Mutating an antibody against a PilZ domain protein

The target is a PilZ domain-containing protein from Alphaproteobacteria: MVQNRRFARVKPGGRISSSGKIAIDAKSPLIDCHIIDYGAGGVCLQVNPGVVLPRRFELIHGAIKKKCRVAWTNGRRIGVAFQ

The starting antibody Fv, numbered sequentially along each chain, is: VH: QVQLVQSGAEVKKPGSSVKVSCKASGYTASDFGSSWVRQAPGQGLEYLGIIIPVLDLLNYNEKFKGRVTITADKSTSTAYMELSSLRSEDTAVYYCARKGKPSERGKFSMEVWGQGTMVTVSS VL: DVVMTQSPLSLPVTLGQPASISCRSSQSLVNSVGLILLYWFQQRPGQSPRRLIYEASYRLSGVPDRFSGSGSGTDFTLKISRVEAEDVGVYYCMQTRQDPWTFGQGTKLEIK

Predicted structure:
């Protein structure tokens, strides 16, 4: 780690999708989602109709797991901040 | 208003490398994604890769795997694309594109494109 | 790779007349949450591309309402109800359903 001006994380080669899974807890089935948009500190997700989410959950995106807190909801779209 | 300003045109010899910069000006957010697309003269668009720091995501089109390196420098709001082992078929205009601010209400964010950088690879 | 096939590749149109551009994908672009991951771009002569349509049918802000997108699954259409001189350029469809993201070949719209 020689330069603090470069922040590139190089993931192993492979496919990376905007599709994700939501984990509510260890016993519940994973919930499909799609990452609609992203910005500093969070993302906007879309889920299927009728999905009800707790204020906190994990987003699983490929090999990446992120702890999320709901910041807002609008229909099937959910803005989250990463913890 | 956000603008993306890319580095100037380059003429390169086969086997060398080129590094194109893409600086966001008129705006300060540094954590949104930066994607790269190229267009050979008279041809269509071709995706190269994307970096999305907030997702810890870096993805390359497999066609270019090993030759394309995409990085970002948050302190200068600048993204970079480097293409190594250049060939004549890499002659193209290279574009960067970045998303604007994410909407708090799920409305669609603006997309901003750089002006393009002509890279000519000639023997 | 998902292959995106546009037709026609060249589209001469009389000013004020409609234009229709077809895009077919080699596999469905609908994901598990019902999003259609198909976009349309316009590239005017000498300019960078700009996105016109997202999710197959939704116009971005500032895109005139004479542009409309339709389709689902594998068959998509971009329509211009009345072509204007500023519409000259190349139109591309793009999919983001699978890596790598891929474009169609482009359709060059010209005024005859």
């Amino acid at each position: 780690m020689v330069q603090n001006r470069r922040f590139a994380r190089v993931k192993p080669g492979g496919r990376i999708s905007s599709s994700g899974k939501i984990a509510i807890d260890a016993k519940s089935p994973l919930i499909d989602c799609h990452i609609i948009d992203y910005g500093a500190g969070g993302v906007c997700l879309q889920v299927n109709p009728g999905v009800v989410l707790p204020r906190r959950f994990e987003l699983i995106h490929g090999a990446i797991k992120k702890k999320c807190r709901v910041a807002w909801t609008n229909g099937r779209r959910i803005g989250v901040a990463f913890q | 208003q956000v603008q993306l300003v890319q580095s100037g045109a380059e003429v390169k010899k086969p086997g060398s490398s080129v590094k194109v910069s893409c600086k966001a000006s008129g705006y300060t957010a540094s954590d949104f994604g930066s994607s790269w697309v190229r267009q050979a003269p008279g041809q269509g668009l071709e995706y190269l890769g994307i970096i999305i720091p907030v997702l810890d995501l870096l993805n390359y089109n497999e066609k270019f795997k090993g030759r394309v390196t995409i990085t970002a420098d948050k302190s200068t709001s600048t993204a970079y694309m480097e293409l190594s082992s250049l060939r004549s078929e890499d002659t193209a205009v290279y574009y960067c594109a970045r998303k604007g601010k994410p909407s708090e209400r799920g409305k669609f964010s603006m997309e901003v494109w750089g002006q393009g950088t002509m890279v000519t690879v000639s023997s | 790779d998902v292959v995106m096939t546009q037709s026609p590749l060249s589209l001469p149109v009389t000013l004020g007349q409609p234009a229709s551009i077809s895009c077919r994908s080699s596999q469905s672009l609908v994901n598990s949450v019902g999003l259609i991951l198909l976009y349309w771009f316009q590239q005017r002569p000498g300019q960078s591309p700009r996105r016109l349509i997202y999710e197959a049918s939704y116009r971005l802000s500032g895109v005139p309402d004479r542009f409309s997108g339709s389709g689902s699954g594998t068959d998509f259409t971009l329509k211009i109800s009345r072509v204007e001189a500023e519409d000259v350029g190349v139109y591309y469809c793009m999919q983001t359903r699978q890596d790598p993201w891929t474009f169609g070949q482009g359709t060059k719209l010209e005024i005859k």

Every structure and binding outcome here is predicted, and none has been measured.

Trial 1 makes heavy I52V and light V33D, and the model expects binding to fall sharply. In the starting design, which remains the incumbent, heavy I52 rests against target Y38 and light V33 nestles among target D32, C33, V47 and N48. The variant cannot be placed reliably, but an aspartate beside target D32 could be repelled.

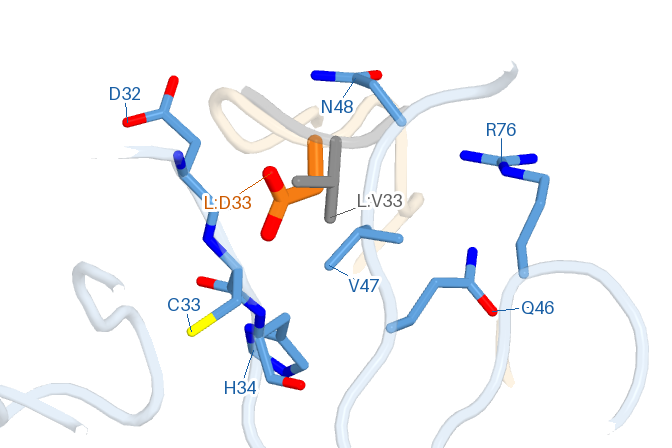
Light V33D laid onto the earlier pose near target D32, V47 and N48, with the old side chain gray, the new one orange and target residues blue. The close-ups each come from a single predicted structure, whose polar contacts are dashed; the text follows the consensus of the predictions, so the two can differ.

Trial 2 combines heavy D56W, E104M and R105V. Predicted binding is on par with the incumbent's, so none is kept. Heavy W56 trades a salt bridge to target K66 for packing against target I64 and K66, perhaps an even exchange. Heavy positions 104 and 105 stay peripheral.

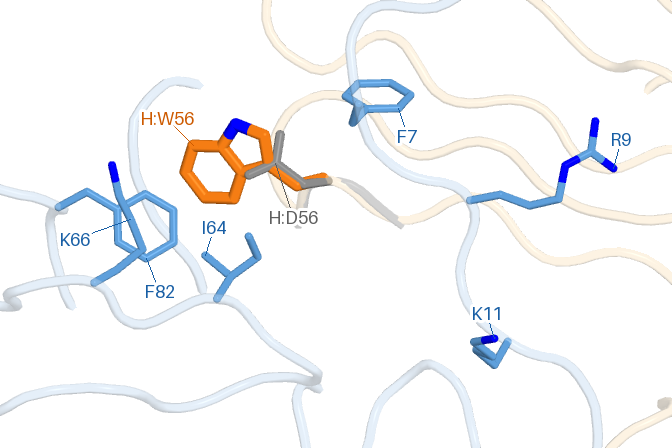
Heavy D56W beside target R9, I64 and K66.

Trial 3 pairs heavy I50F with light V33Y, which on this prediction would weaken binding. Heavy I50 only grazes target Y38, whereas light V33 is closely surrounded and may lack room for a ring. Without a dependable pose, crowding remains a guess.

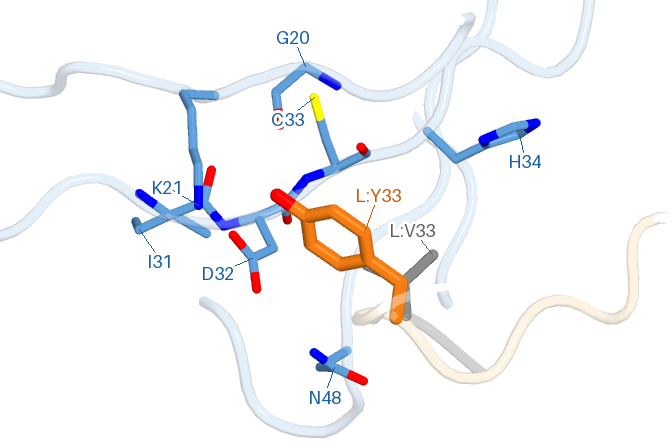
Light V33Y laid onto the earlier pose near target D32, C33 and H34.

Trial 4 introduces heavy P102M and E104R in CDR-H3. The variant is predicted to bind more avidly and becomes the incumbent. Where proline skimmed the surface, heavy M102 lies against target D37, Y38, V43 and C44. Heavy R104 merely brushes target W72, so the flexible, nonpolar methionine is an attractive explanation, though neither mutation is tested alone.

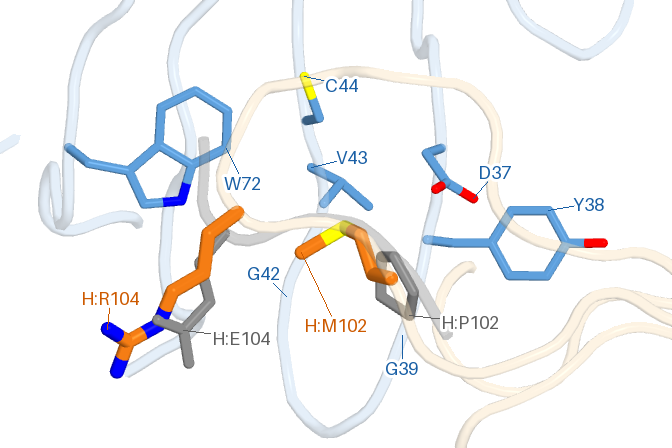
Heavy P102M and E104R with target D37, Y38, V43, C44 and W72.

Trial 5 makes heavy S30M, D56L and K99E, and the model expects a steep drop in binding. Heavy S30 has no steady contact, but heavy D56 and K99 form salt bridges with target K66 and D37, respectively. No reliable pose emerges. Since heavy D56 was replaceable in trial 2, suspicion falls on heavy E99, which would set acid against acid.

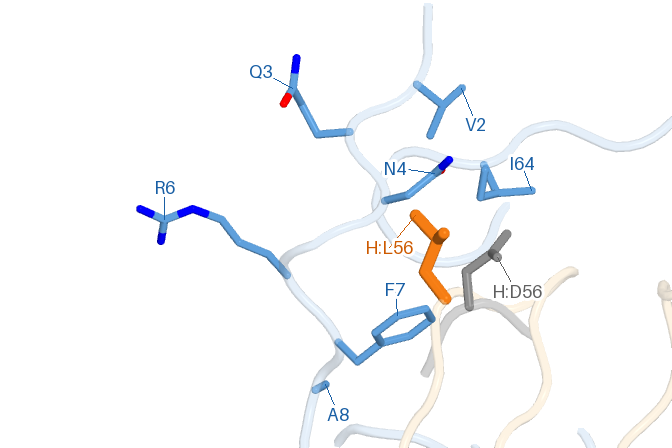
Heavy D56L with target F7, A8 and I64.

Trial 6 brings heavy V54I, heavy L57S and light W101P. Predicted binding is better, and all three join the incumbent. Heavy I54 keeps valine's contacts with target G41, F82 and K66. Heavy S57 loosens its touch on target H61, which heavy L55 now meets, and light P101 gives up a faint contact with target S17. The CDR-H2 loop may settle more snugly, but the contacts single out no cause.

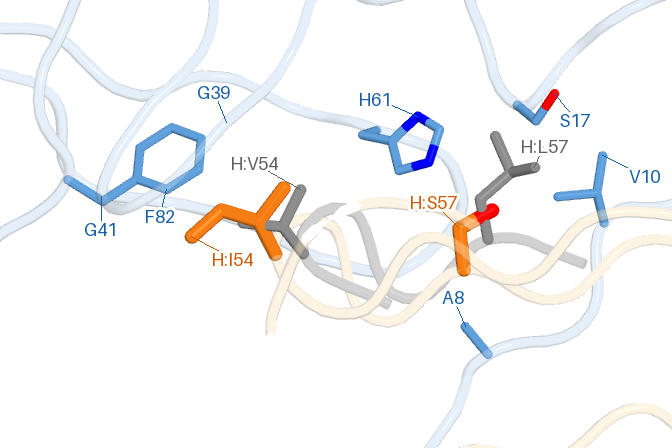
Heavy V54I and L57S near target G41, H61 and F82.

Trial 7 tries heavy I54F, heavy L55V and light D99S, which on this prediction would make binding much weaker. In the incumbent, heavy I54 and L55 share target F82, with the leucine also reaching target I35, V43 and H61, while light D99 lies by target G14 and R15. The variant's placement is uncertain, but a bulkier residue beside a shorter one may fit the hydrophobic patch poorly.

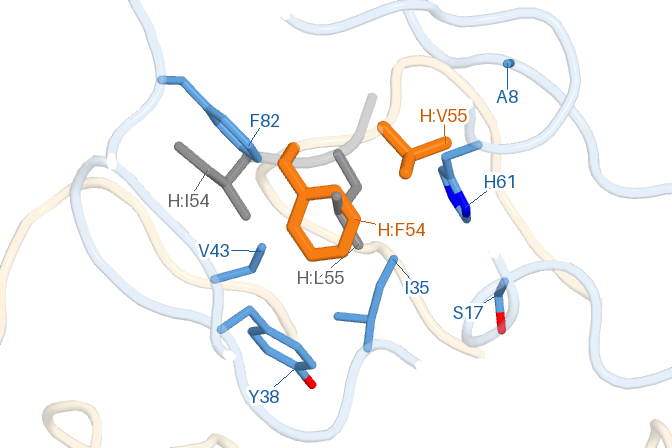
Heavy I54F and L55V laid onto the earlier pose near target I35, V43, H61 and F82.

Trial 8, with heavy S103H, light V33Y and light E55D, is expected to bind far less avidly than the incumbent. There is no trustworthy pose. Tyrosine may again crowd the site beside target D32, and shortening light E55 could strain its salt bridge to target R77. Heavy S103 had only glancing contact with target D37 and W72.

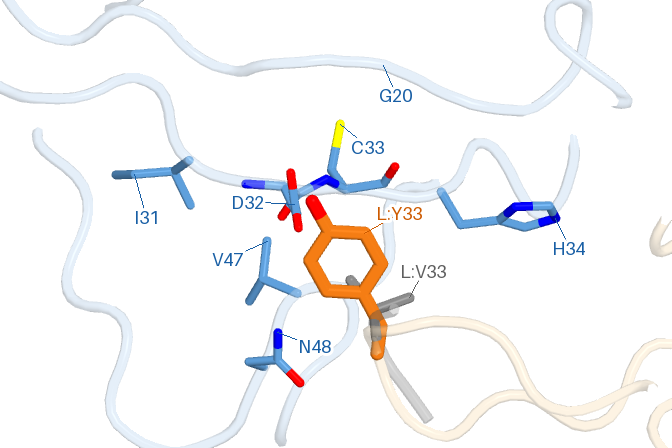
Light V33Y laid onto the earlier pose near target D32, V47 and N48.

Trial 9 makes heavy K99R and K107G. The model expects binding to hold, and the incumbent stays. Heavy R99 preserves the salt bridge to target D37 and the packing against target Y38, suggesting that either positive side chain serves. Heavy position 107 is marginal before and after.

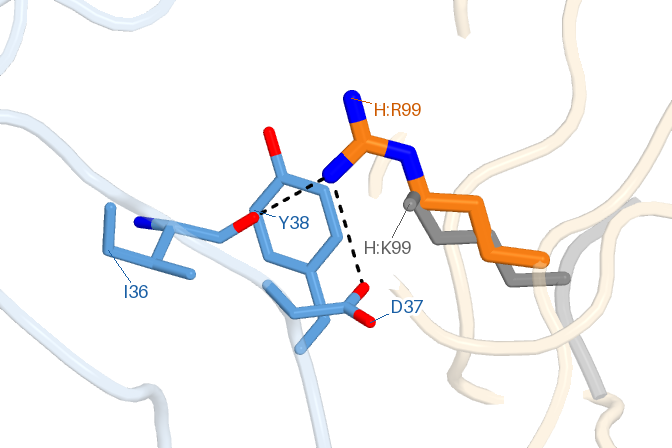
Heavy K99R near target I36, D37 and Y38, with the old binder laid onto the new pose.

Trial 10 combines heavy I54F, R105N and M110E, and predicted binding is far worse than the incumbent's. The pose shifts. Heavy F54 meets target Y38 and F82 but loses target G41 and the backbone hydrogen bond to target K66. Heavy N105 retains its backbone bond to target N74. The ring may be too large, although heavy E110, with no steady target contact, could also unsettle CDR-H3.

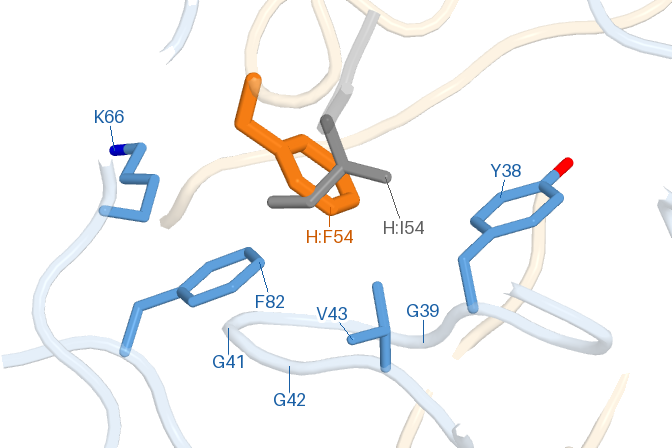
Heavy I54F among target Y38, G41, K66 and F82.

Trial 11 makes light N31T, L35Y and T96F, which on this prediction would weaken binding greatly. Light T31 loses the hydrogen bond to target H34, perhaps because threonine cannot reach. Light Y35 keeps leucine's partners, target H34, I36 and Q46, and light F96 gains target I16. These contacts do not fully explain so large a fall.

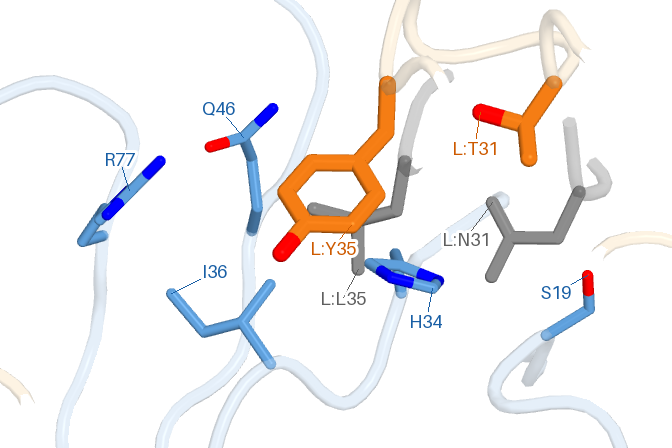
Light L35Y and N31T beside target H34, I36 and Q46.

Trial 12, with heavy S57L, heavy L58T and light L37F, is predicted to bind much less avidly. Light F37 leaves target H34 for target S17, heavy L57 meets target V10 and H61, and heavy T58 meets target F7. As the pose shifts, heavy L55 loses target V43 and H61. Earlier incumbents accommodated heavy L57, so the other mutations, or the combination, seem likelier causes.

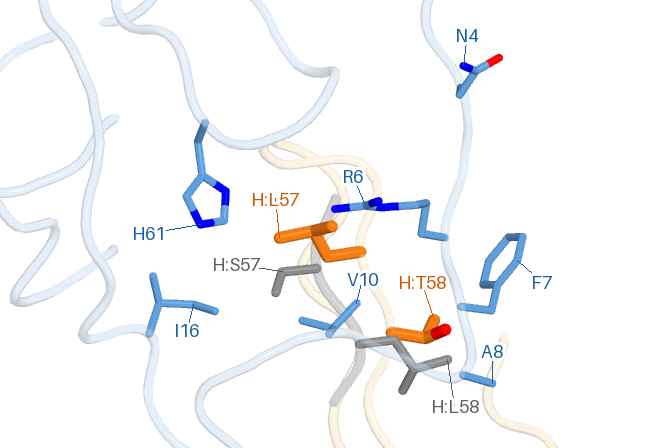
Heavy L58T and S57L near target F7, V10 and H61.

Trial 13 makes heavy I50P, I54V and F108D, and the model expects binding to plunge. Heavy D108 puts a negative charge near target D37. In the shifted pose, heavy P50 loses its slight touch on target Y38, heavy V54 packs only against that tyrosine, and heavy L55 leaves target I35 and V43. Earlier incumbents carried heavy V54, so repulsion or a proline-distorted backbone is more plausible.

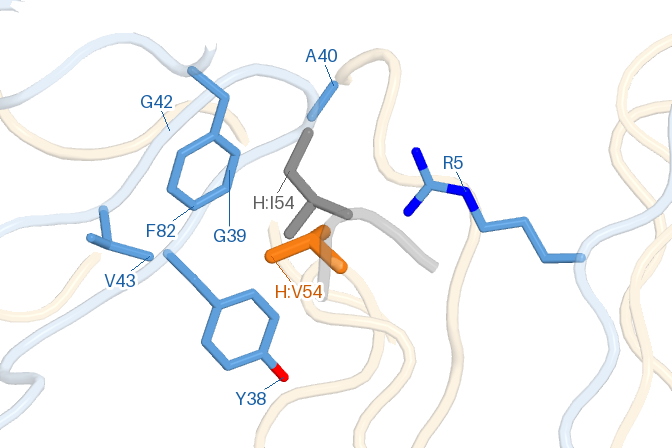
Heavy I54V with target Y38, V43 and F82.

Trial 14 brings heavy G33Y, light N31I and light S32N, and computed binding is worse than the incumbent's. Heavy Y33 adds packing against target Y38. Light I31 still touches target H34, but its side chain cannot hydrogen bond, while light N32 keeps the bond to target D32 and loses the backbone bond to target N48. Added packing may not repay the lost polar contacts.

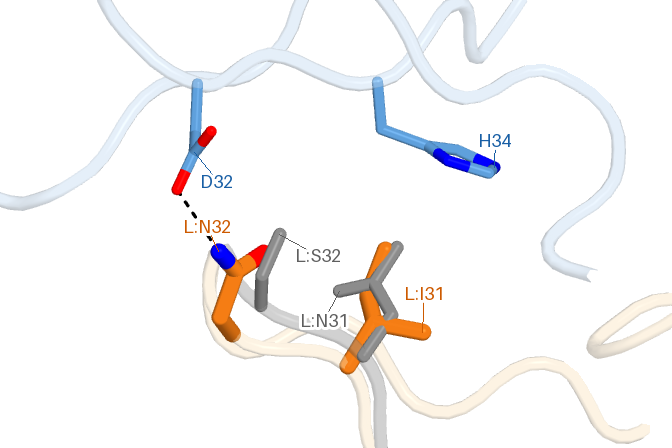
Light S32N and N31I beside target D32 and H34.

Trial 15 tries heavy R105Y, light S32H and light Q98N, which on this prediction would make binding weaker. Light H32 leans on target D32 without serine's hydrogen bond to it, one possible cause. Heavy Y105 preserves the backbone bond to target N74, and light N98 loses only a faint contact with target R15.

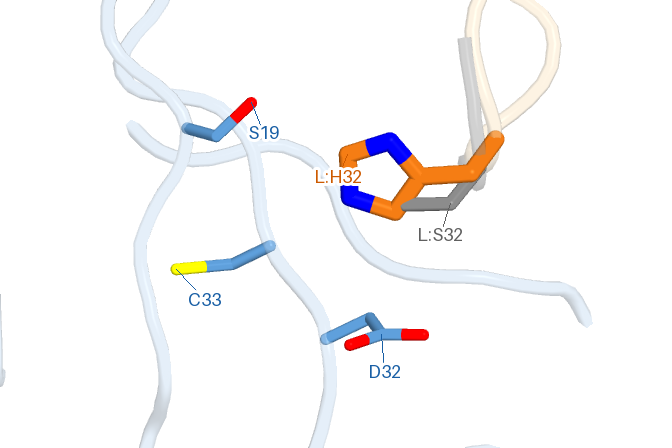
Light S32H near target S19, D32 and C33.

Trial 16, with heavy F32L, heavy F108P and light G34D, is predicted to bind more avidly, and all three are kept. Light D34 forms a salt bridge with target R76 that glycine could not offer, and heavy P108 settles against target I36, which phenylalanine only grazed. Together these may outweigh heavy L32 losing target G39 and light D99 losing target G14 and R15.

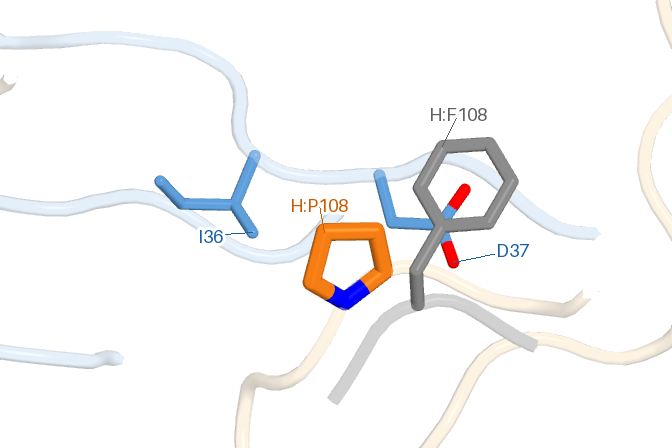
Heavy F108P beside target I36 and D37.

The best design overall comes from trial 16 and carries heavy F32L, V54I, L57S, P102M, E104R and F108P, with light G34D and W101P. It is predicted to bind far better than the start, with moderate confidence in the modelled interface.

Its sequence is: VH: QVQLVQSGAEVKKPGSSVKVSCKASGYTASDLGSSWVRQAPGQGLEYLGIIIPILDSLNYNEKFKGRVTITADKSTSTAYMELSSLRSEDTAVYYCARKGKMSRRGKPSMEVWGQGTMVTVSS VL: DVVMTQSPLSLPVTLGQPASISCRSSQSLVNSVDLILLYWFQQRPGQSPRRLIYEASYRLSGVPDRFSGSGSGTDFTLKISRVEAEDVGVYYCMQTRQDPPTFGQGTKLEIK

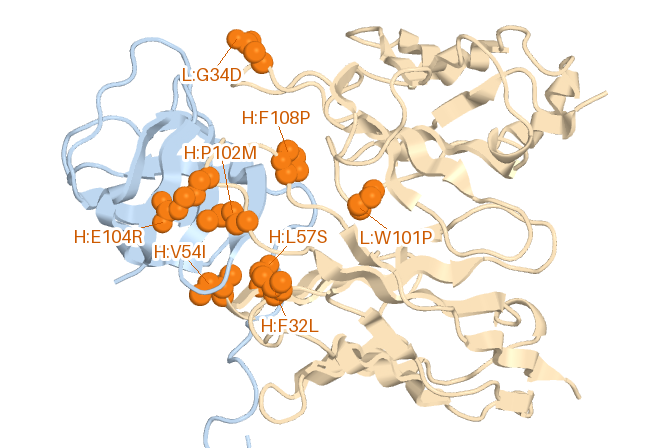
The whole final complex, with the target pale blue, the binder pale orange and side chains that differ from the start as orange spheres.

The predictions favor a binder that covers the patch around target Y38, V43 and F82 with nonaromatic hydrophobic side chains, here heavy I52, I54, L55 and M102, with compact heavy P108 against target I36. They also favor complementary charges: lysine or arginine at heavy 99 for target D37, and acids at light 34 and 55 for target R76 and R77. Around target D32 and H34, they prefer hydrogen bonding from light N31 and S32, a small hydrophobic residue at light 33, and leucines at light 35 and 37.

Because mutations always came in groups, the warnings are inferences. The predictions argue against acids near target D37, aspartate or tyrosine at light 33, phenylalanine at heavy 54, and giving up the light chain's hydrogen bonds for extra bulk.